Designing a minibinder against a Paraburkholderia sigma factor domain protein

The starting design is a helical minibinder of 78 residues that lays its second and third helices across the target, an RNA polymerase sigma factor 70 region 4 type 2 domain-containing protein from Paraburkholderia. Every structure and every change in binding described here comes from computation, not measurement.

Target sequence: MTKPPAMQKEAKERADEVSVAFLILLERLPPEARAAFLLHELFGADYREVAAAIGKPATVCRQLVIQAKAQLRDEGPRYTVSREVHLNLLREFARSIEHGDADAMSTLIDDNAILTADGGGKQSPVCAPMIGGQRIARLYLAVSRRYAGKLDVKIAMLNGHWVALRYTSGTLESVQSIETDGTRIVRILVQRNPDTLSRIAALLART

Starting binder sequence: MSEEEKKEEIIEELIEELEKLGEEYPDFAEVFEKYIQGVEELRKSLDILTVEQVKKAARIIERATRRLLRYIRRARRR

This is the structural model for those sequences.
């Protein structure tokens, strides 16, 4: 029995369900699983089409997507919170990192929080995941201290999700996406790839 | 042109088209940026794909893009 086309979703709805922050986590998948996930979940291919594109049987492609979703769920958003709660916490976070408020950061960031950055830059100090709220707070504090008076953090909506834009000396330096359990930040995803940041900056300049 | 260069050319052409569409439809530039980032992540898997397989992936992405354009055109008529 064939499944009804659950993908009667419009292409826009499908794209909206895959967050930009979530794409950062795809780098950690094996290459076959990454390709299968993207073709199926973002671009809407059925498993027969995925099979042809990656050279695996359709049953294997289905397993690859299921495994990718499981791995990303374990490393991605684990909580459902209201958009208002998420935005309020993001605002508190943005303020704390802009002003170098170490006490606020320690309160906002869970002791076991994980920070993951896009490894697009060759010399990124956070290419591997950083674990621990205190370690993450110290990382943000160090940047706040280095750029005191030249750091600006703005809140923006990108692809249906609120993010924090960090500017150093007027140049977009990184984009922060957070996951919260409703009380504390449990994950931070940081986009630092220069090509991606350049496109984001251009997009934001087009009001 | 080597096999690797052919695969990269296919990916670069996809990204260029998506960039042009984002410029053409600025109210929807964010969705095209998400597609571009998806293609960039797929690029990281090119080593395990043949040129023919990359062409098949590109056709999937082009079809997804056409479906997105149909959505955009309906939305602009409102």
């Amino acid at each position: 029995m064939t499944k009804p086309p659950a993908m009667q979703k419009e292409a826009k709805e499908r794209a909206d369900e895959v967050s930009v922050a979530f794409l950062i986590l795809l780098e950690r998948l094996p290459p076959e699983a990454r390709a299968a996930f993207l073709l199926h979940e973002l671009f809407g291919a059925d498993y027969r089409e995925v099979a042809a594109a990656i050279g695996k049987p359709a049953t294997v492609c289905r397993q690859l997507v299921i495994q990718a979703k499981a791995q990303l769920r374990d490393e991605g958003p684990r909580y459902t919170v209201s958009r208002e709660v998420h935005l309020n916490l993001l605002r508190e976070f943005a303020r704390s990192i802009e002003h170098g408020d170490a006490d606020a950061m320690s309160t906002l960031i869970d002791d076991n929080a994980i920070l993951t950055a896009d490894g697009g830059g060759k010399q990124s100090p956070v290419c591997a995941p950083m674990i621990g709220g205190q370690r993450i707070a110290r990382l943000y504090l160090a940047v706040s201290r280095r750029y005191a008076g030249k750091l600006d953090v703005k809140i923006a909506m990108l692809n249906g999700h609120w993010v924090a834009l960090r500017y150093t000396s007027g140049t977009l330096e990184s984009v922060q996406s957070i996951e919260t359990d409703g009380t504390r930040i449990v994950r931070i995803l940081v986009q630092r790839n220069p090509d991606t940041l350049s496109r984001i900056a251009a997009l934001l300049a087009r009001t | 042109m080597s096999e690797e260069e052919k695969k990269e050319e296919i990916i670069e052409e996809l990204i260029e088209e998506l960039e042009k569409l984002g410029e053409e439809y600025p109210d929807f530039a964010e969705v095209f940026e998400k597609y571009i980032q998806g293609v960039e992540e797929l690029r990281k898997s090119l080593d395990i794909l043949t040129v023919e397989q990359v062409k098949k992936a590109a056709r999937i992405i082009e079809r997804a893009t056409r479906r997105l354009l149909r959505y955009i055109r309906r939305a602009r008529r409102r």

At the centre, binder Y35, A57, I60, I61 and A64 cover a hydrophobic patch formed by target L39, L42 and F43. Around it, binder K34 and S45 hydrogen-bond to the target's backbone, and salt bridges reach target E10, E27, E49 and R199. Each round makes swaps in the running best, and they are carried forward only if the variant ranks better. Residues belong to the binder unless labelled as the target's.

Round 1. Problem: How does E30W+Y35S+I60V compare with the start? Solution: It ranks far worse, with no reliable pose to inspect. E30 had hydrogen-bonded to the backbone of target N159, Y35 had covered target L42 and F43, and I60 had touched target L39, A45 and E49. Shrinking the last two plausibly strips cover from the hydrophobic patch, though no swap is tested alone.

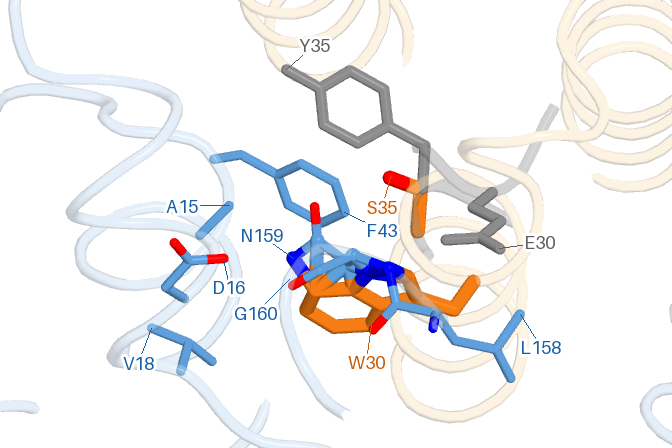
E30W and Y35S near target F43, L158 and N159, with old side chains in gray, new ones in orange and target residues in blue. Only one of the repeated predictions is pictured each time, with dashes for its possible hydrogen bonds; the text follows the consensus of the predictions, so the two can differ.

Round 2. Problem: What follows from P26L+E30L+I61N? Solution: Binding is predicted to be greatly impaired, and the binder's placement becomes uncertain. Loop residue P26 had no stable contact, whereas E30 met target L158, N159 and L203, and I61 rested on target F43. A polar asparagine is probably a poor partner for that aromatic ring.

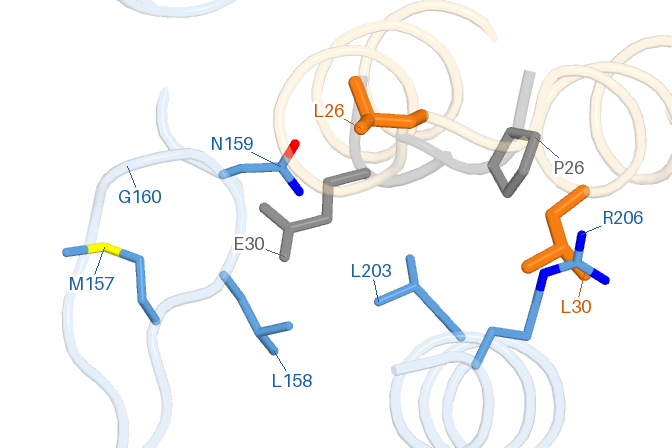
E30L and P26L overlaid on the earlier pose, near target N159, L203 and R206.

Round 3. Problem: Where does G22V+E41Q+A64E rank, with a swap in each helix? Solution: It ranks better and becomes the running best. V22 rests against target R206, which glycine only grazed. Q41 keeps the contact with target L26, sheds a negative charge near target D118 and hydrogen-bonds to the backbone of target L23. E64 still touches target F43, adding contact with target A11 and a salt bridge to target R14. Elsewhere, E19 replaces E33 in pairing with target R199. Better charge matching is a likely contributor, but the swaps share the credit.

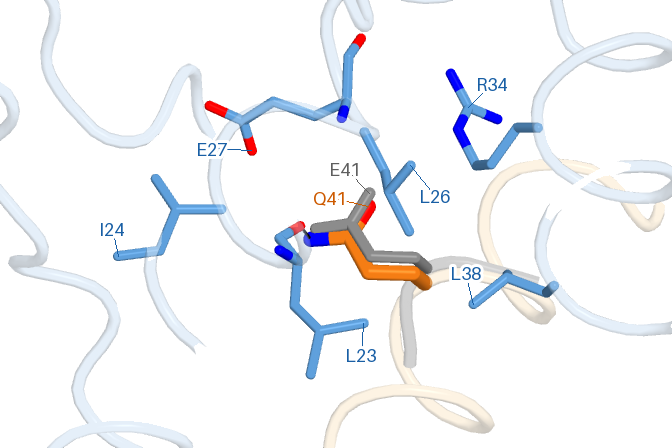
E41Q beside target L23, L26 and E27.

Round 4. Problem: What does R74E+A75V+R78Q do at the binder's C-terminal end? Solution: The ranking is about level, so the swaps are dropped. Position 74 trades its salt bridge with target E10 for contact with target P4. V75, like the alanine, makes no lasting contact, and Q78 only brushes target T2. The bridge appears dispensable, although new contacts with target M7 and Q8 may compensate.

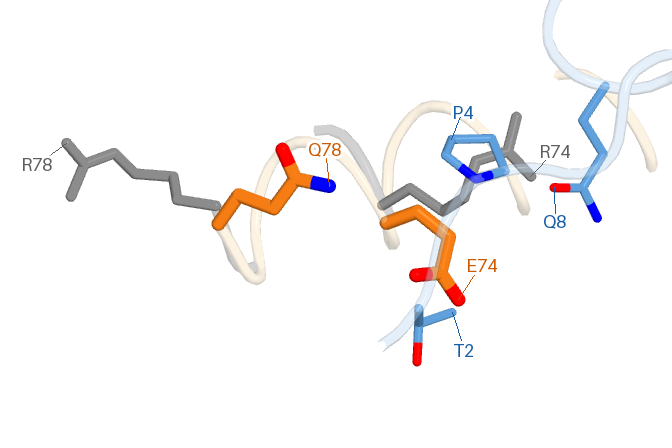
R74E and R78Q near target T2, P4 and Q8, with the old binder overlaid on the new pose.

Round 5. Problem: How does I72A+A75V+R78Q fare in the same region? Solution: Predicted binding is essentially unchanged, and the running best stays. None of these positions holds a steady contact before or after. The bridge from R74 to target E10 disappears here too, again suggesting that it matters little.

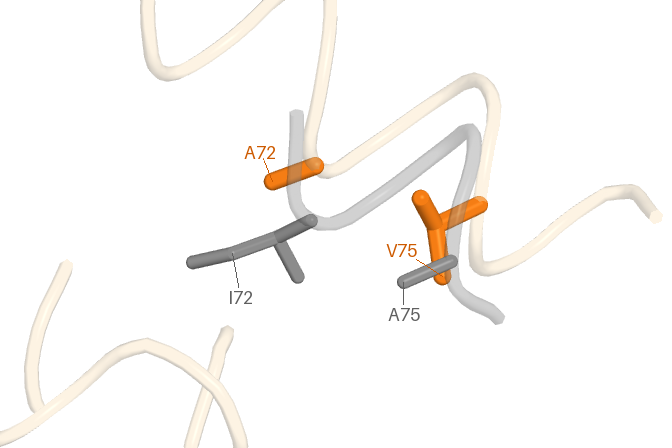
I72A and A75V, with no target residue near enough to draw.

Round 6. Problem: What is the effect of E23W+S45L+I61L? Solution: The variant ranks far worse and has no dependable pose. E23 only skimmed target R206, but S45 hydrogen-bonded to target R34 and the backbone of target P31, which a leucine side chain cannot do. Leucine at 61 stays hydrophobic, yet its different branching may fit target F43 less well.

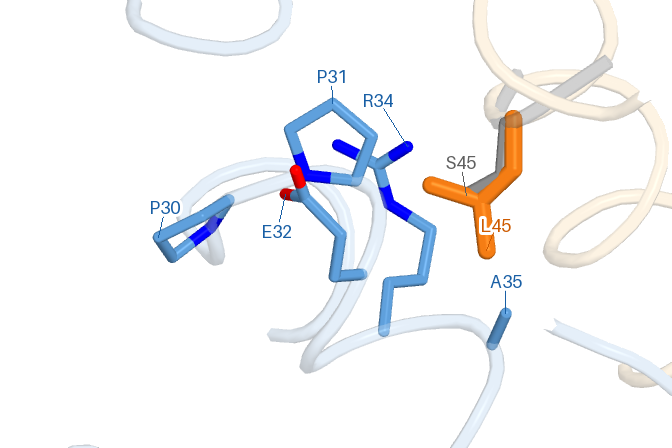
S45L overlaid on the earlier pose, beside target P31, R34 and A35.

Round 7. Problem: Does E23D+Q41R+A57E help or hurt? Solution: It is predicted to impair binding severely, leaving the pose unresolved. Position 23 is peripheral, but Q41 sat against target L26 and the backbone of target L23, and A57 against target L39. Placing long, charged side chains in these largely nonpolar spots is probably costly.

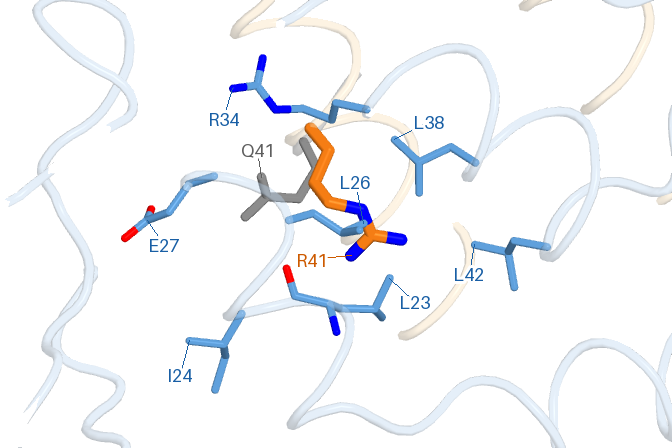
Q41R overlaid on the earlier pose, among target L23, L26 and R34.

Round 8. Problem: How does V22G+I48T+A57R rank? Solution: Far worse, with no trustworthy placement. The swaps remove the valine that touched target R206, shrink the loop isoleucine lying on target P31 and E32, and put arginine where alanine met target L39. Both charges at 57 have now appeared in poor variants, which suggests that the site needs something small and nonpolar.

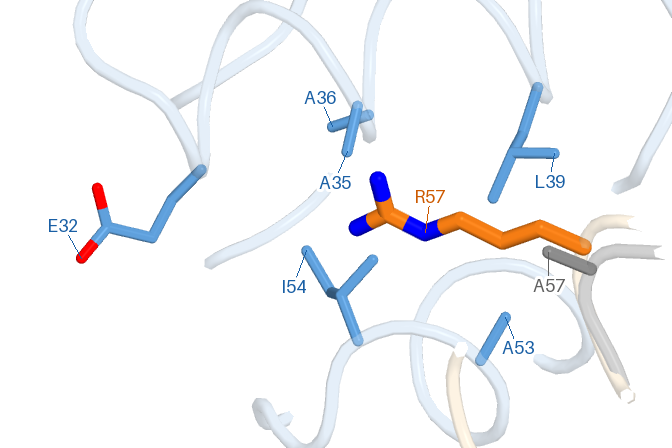
A57R overlaid on the earlier pose, near target A35, L39 and I54.

Round 9. Problem: What comes of E19L+Q37L+R67N? Solution: It is predicted to improve binding and becomes the running best. L37 settles against target V20, which glutamine only brushed. N67 removes a positive charge near target R14 and lightly touches target A11. L19 gives up the salt bridge to target R199 and has no steady contact. Added hydrophobic contact and reduced repulsion may together outweigh that loss.

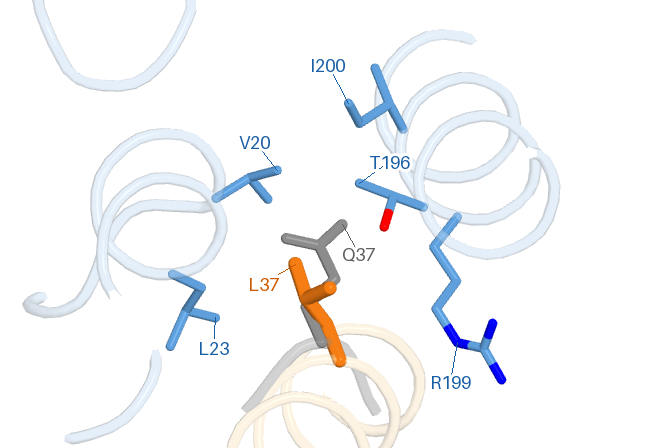
Q37L near target V20, L23 and I200.

Round 10. Problem: Where does L37Y+I60V+Y71K stand against the running best? Solution: It ranks far worse. Y37 leaves target V20 for target L23 and I200, and Q41 loses its hydrogen bond to target L23. The shorter V60 no longer reaches target L39 or F43, while K71 touches target M7 in place of target E10 and K12. Thinner packing on the central patch is one plausible cause.

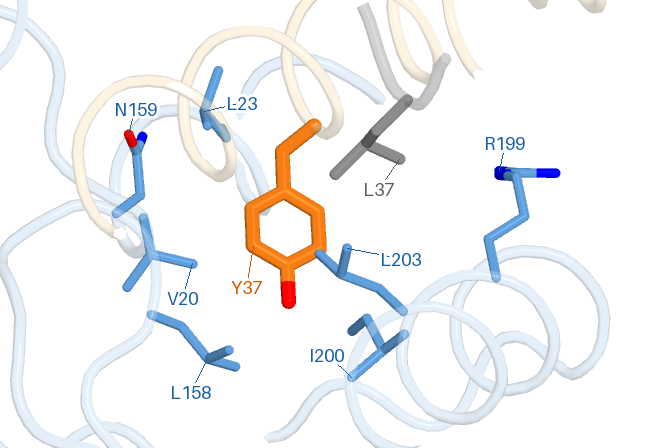
L37Y among target V20, L23 and I200.

Round 11. Problem: What does P26D+K34F+R63H change? Solution: Predicted binding is greatly impaired. F34 touches a broad area, including target V20, L23 and L42, but cannot make lysine's hydrogen bonds to the backbone of target A15 and V18. H63 loses the salt bridge to target E49, and position 26 remains out of contact. Extra packing apparently fails to replace these polar links.

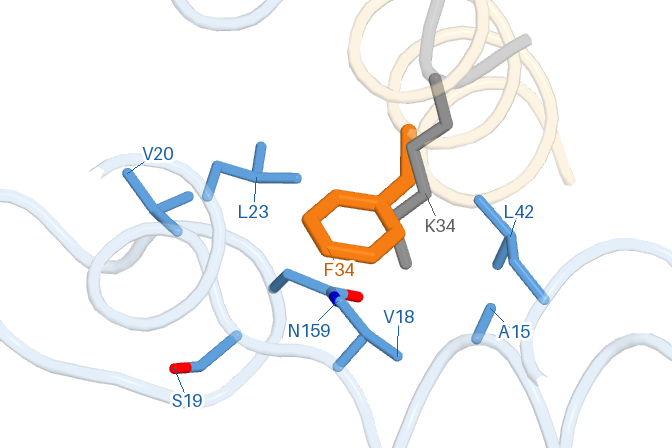
K34F surrounded by target A15, V18, V20 and L23.

Round 12. Problem: How does E30D+Y35T+E40Q compare, all in the second helix? Solution: It ranks worse. T35 only grazes target F43, where tyrosine covered both it and target L42, and neutral Q40 cannot keep the salt bridge to target R199. These losses seem more important than the swap at 30, which goes from no stable contact to a faint one with target N159 and G160.

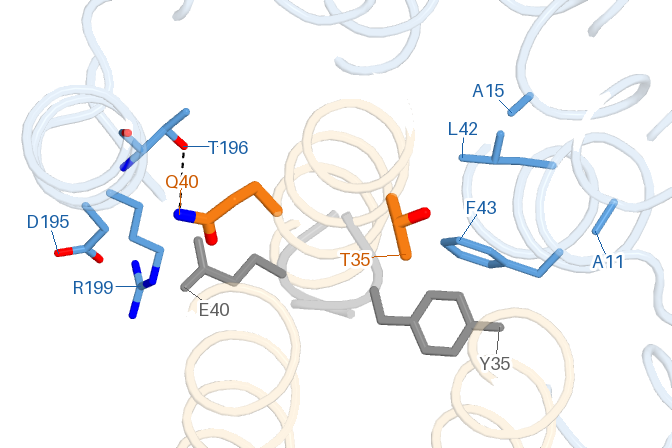
E40Q and Y35T near target R199, L42 and F43.

Round 13. Problem: What happens with P26W+L42V+Y71D? Solution: The design ranks far worse. Position 42 moves from target A35 to target L38, and D71 meets target Q8 instead of target E10 and K12. W26 gains only a glancing touch on target R206. The smaller side chains at 42 and 71 may fill their sites poorly, though the contacts hardly explain so large a drop.

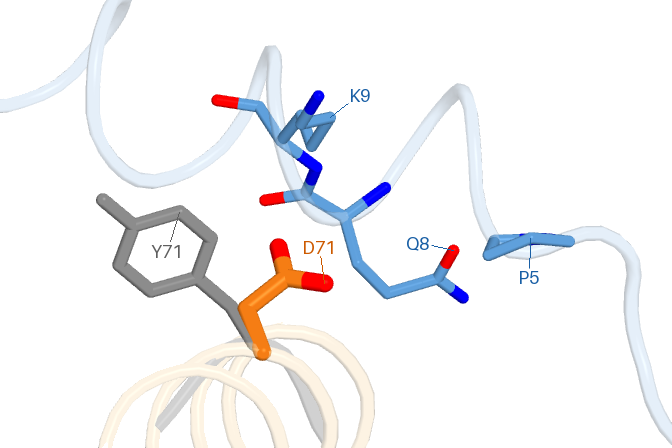
Y71D near target P5, Q8 and K9, with the old binder overlaid on the new pose.

Round 14. Problem: Does F28L+E64Q+L68F raise or lower the ranking? Solution: It ranks worse. F28 and L68 both lay against target K12, and neither replacement does. Q64 keeps target F43 but loses target A11 and the salt bridge to target R14. Glutamine is close to glutamate in shape, so the missing charge may matter, as may the lost packing along the lysine.

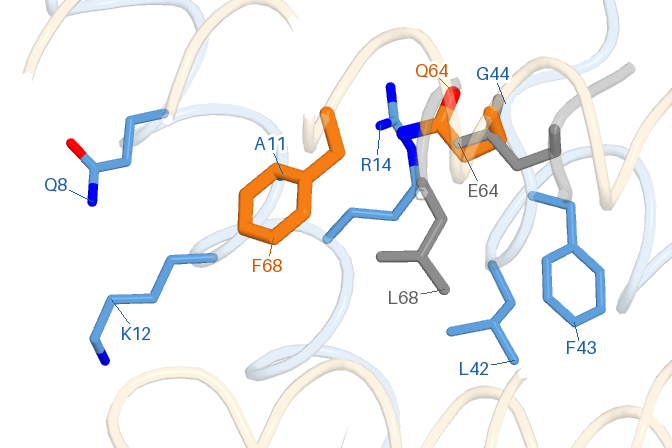
E64Q and L68F near target A11, K12, R14 and F43.

Round 15. Problem: How does K34G+G38A+Y71I fare? Solution: It is predicted to impair binding sharply. Glycine at 34 forfeits the hydrogen bonds to target A15 and V18, as phenylalanine did, and I71 exchanges target E10 and K12 for target M7. A38 gains contact with target F43, but Y35 loses target L42. The missing lysine is a reasonable suspect, though it is not isolated.

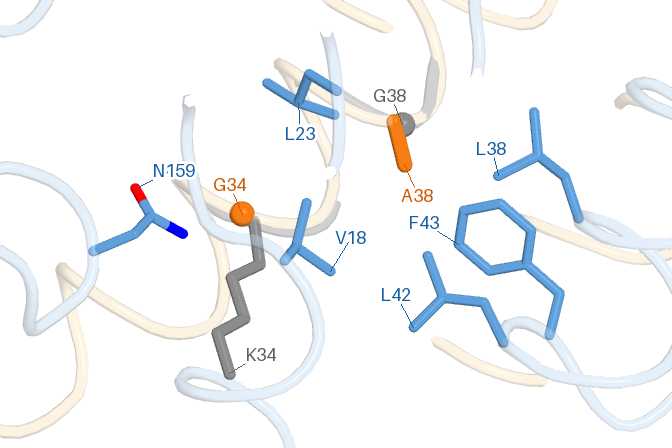
K34G and G38A near target V18, L42 and F43, with the old binder overlaid on the new pose.

Round 16. Problem: What results from P26Y+L37P+L49Y? Solution: The variant ranks far worse, and no convincing pose emerges. P26 had no steady partner, but L37 lay on target V20 and loop residue L49 on target I54. Proline probably distorts the second helix, which carries much of the interface, and tyrosine may be too bulky at 49.

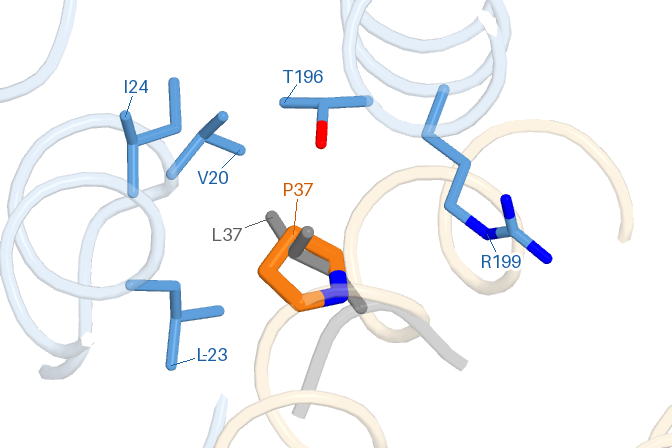
L37P overlaid on the earlier pose, near target V20, L23 and T196.

Round 17. Problem: Where does P26Q+E64K+Y71N land? Solution: It ranks worse. K64 retains target F43 but cannot pair with the positive target R14, consistent with a preference for an acid here. N71 shifts from target E10 and K12 to target M7, while Q26 just skims target R206. Every replacement for Y71 has lost those same tyrosine contacts.

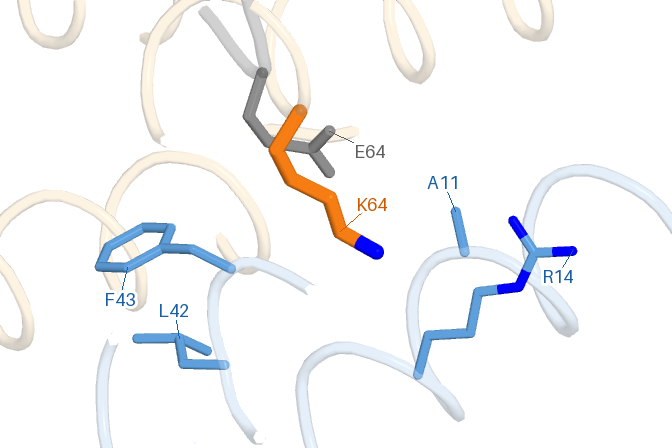
E64K beside target A11, R14 and F43.

Round 18. Problem: What is the effect of Y35F+I36Q+L37E? Solution: Binding is predicted to be greatly impaired, with the pose left uncertain. Y35 covered target L42 and F43, I36 scarcely reached target R199, and L37 met target V20. A charge beside that valine seems unfavorable, although losing the tyrosine's hydroxyl or the hydrophobic side chain at 36 could also contribute.

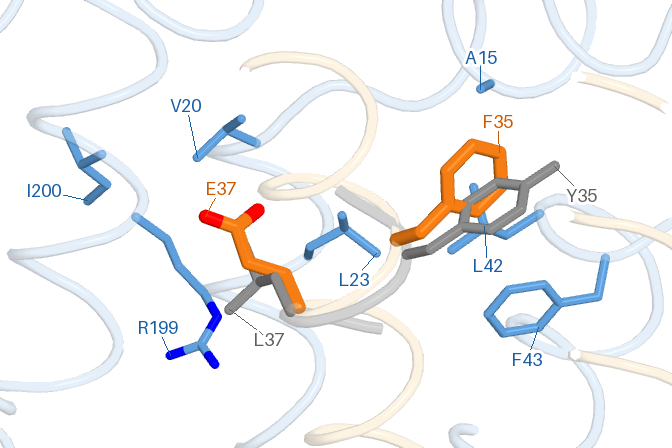
L37E and Y35F overlaid on the earlier pose, near target V20, L42 and F43.

The best design overall comes from round 9 and carries E19L+G22V+Q37L+E41Q+A64E+R67N. It ranks far better than the start, and its interface is predicted with confidence.

Final binder sequence: MSEEEKKEEIIEELIEELLKLVEEYPDFAEVFEKYILGVEQLRKSLDILTVEQVKKAARIIERETRNLLRYIRRARRR

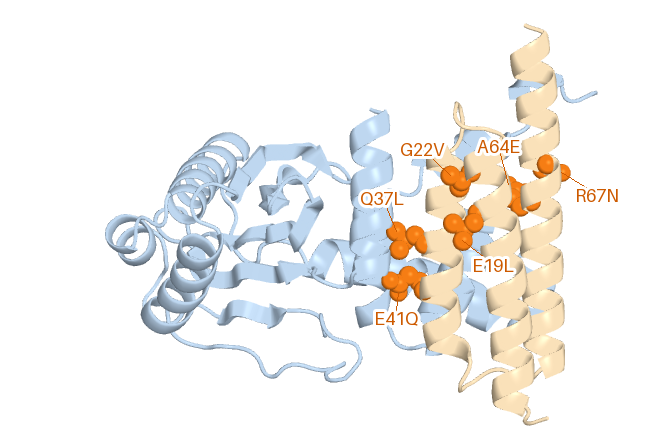
The whole final complex, with the target in pale blue, the binder in pale orange and side chains that differ from the start as orange spheres.

Because the swaps came in groups, what this target wants at any one position is an inference. The predictions favor close hydrophobic cover of target L39, L42 and F43, with tyrosine at 35, a small alanine at 57 and isoleucines at 60 and 61. They also favor leucine at 37 against target V20, and F28, L68 and Y71 around target K12.

Among polar contacts, the predictions favor K34, Q41 and S45 for hydrogen bonds to the target's backbone, acids at 40 and 64 for target R199 and R14, and arginine at 63 for target E49. Positions 72, 74, 75 and 78 appear tolerant. The features to avoid are like charges near target R14 and D118, charged residues at 37 or 57, proline within the second helix, smaller side chains at 35 or 60, and nonpolar replacements for the residues that hydrogen-bond to the target's backbone.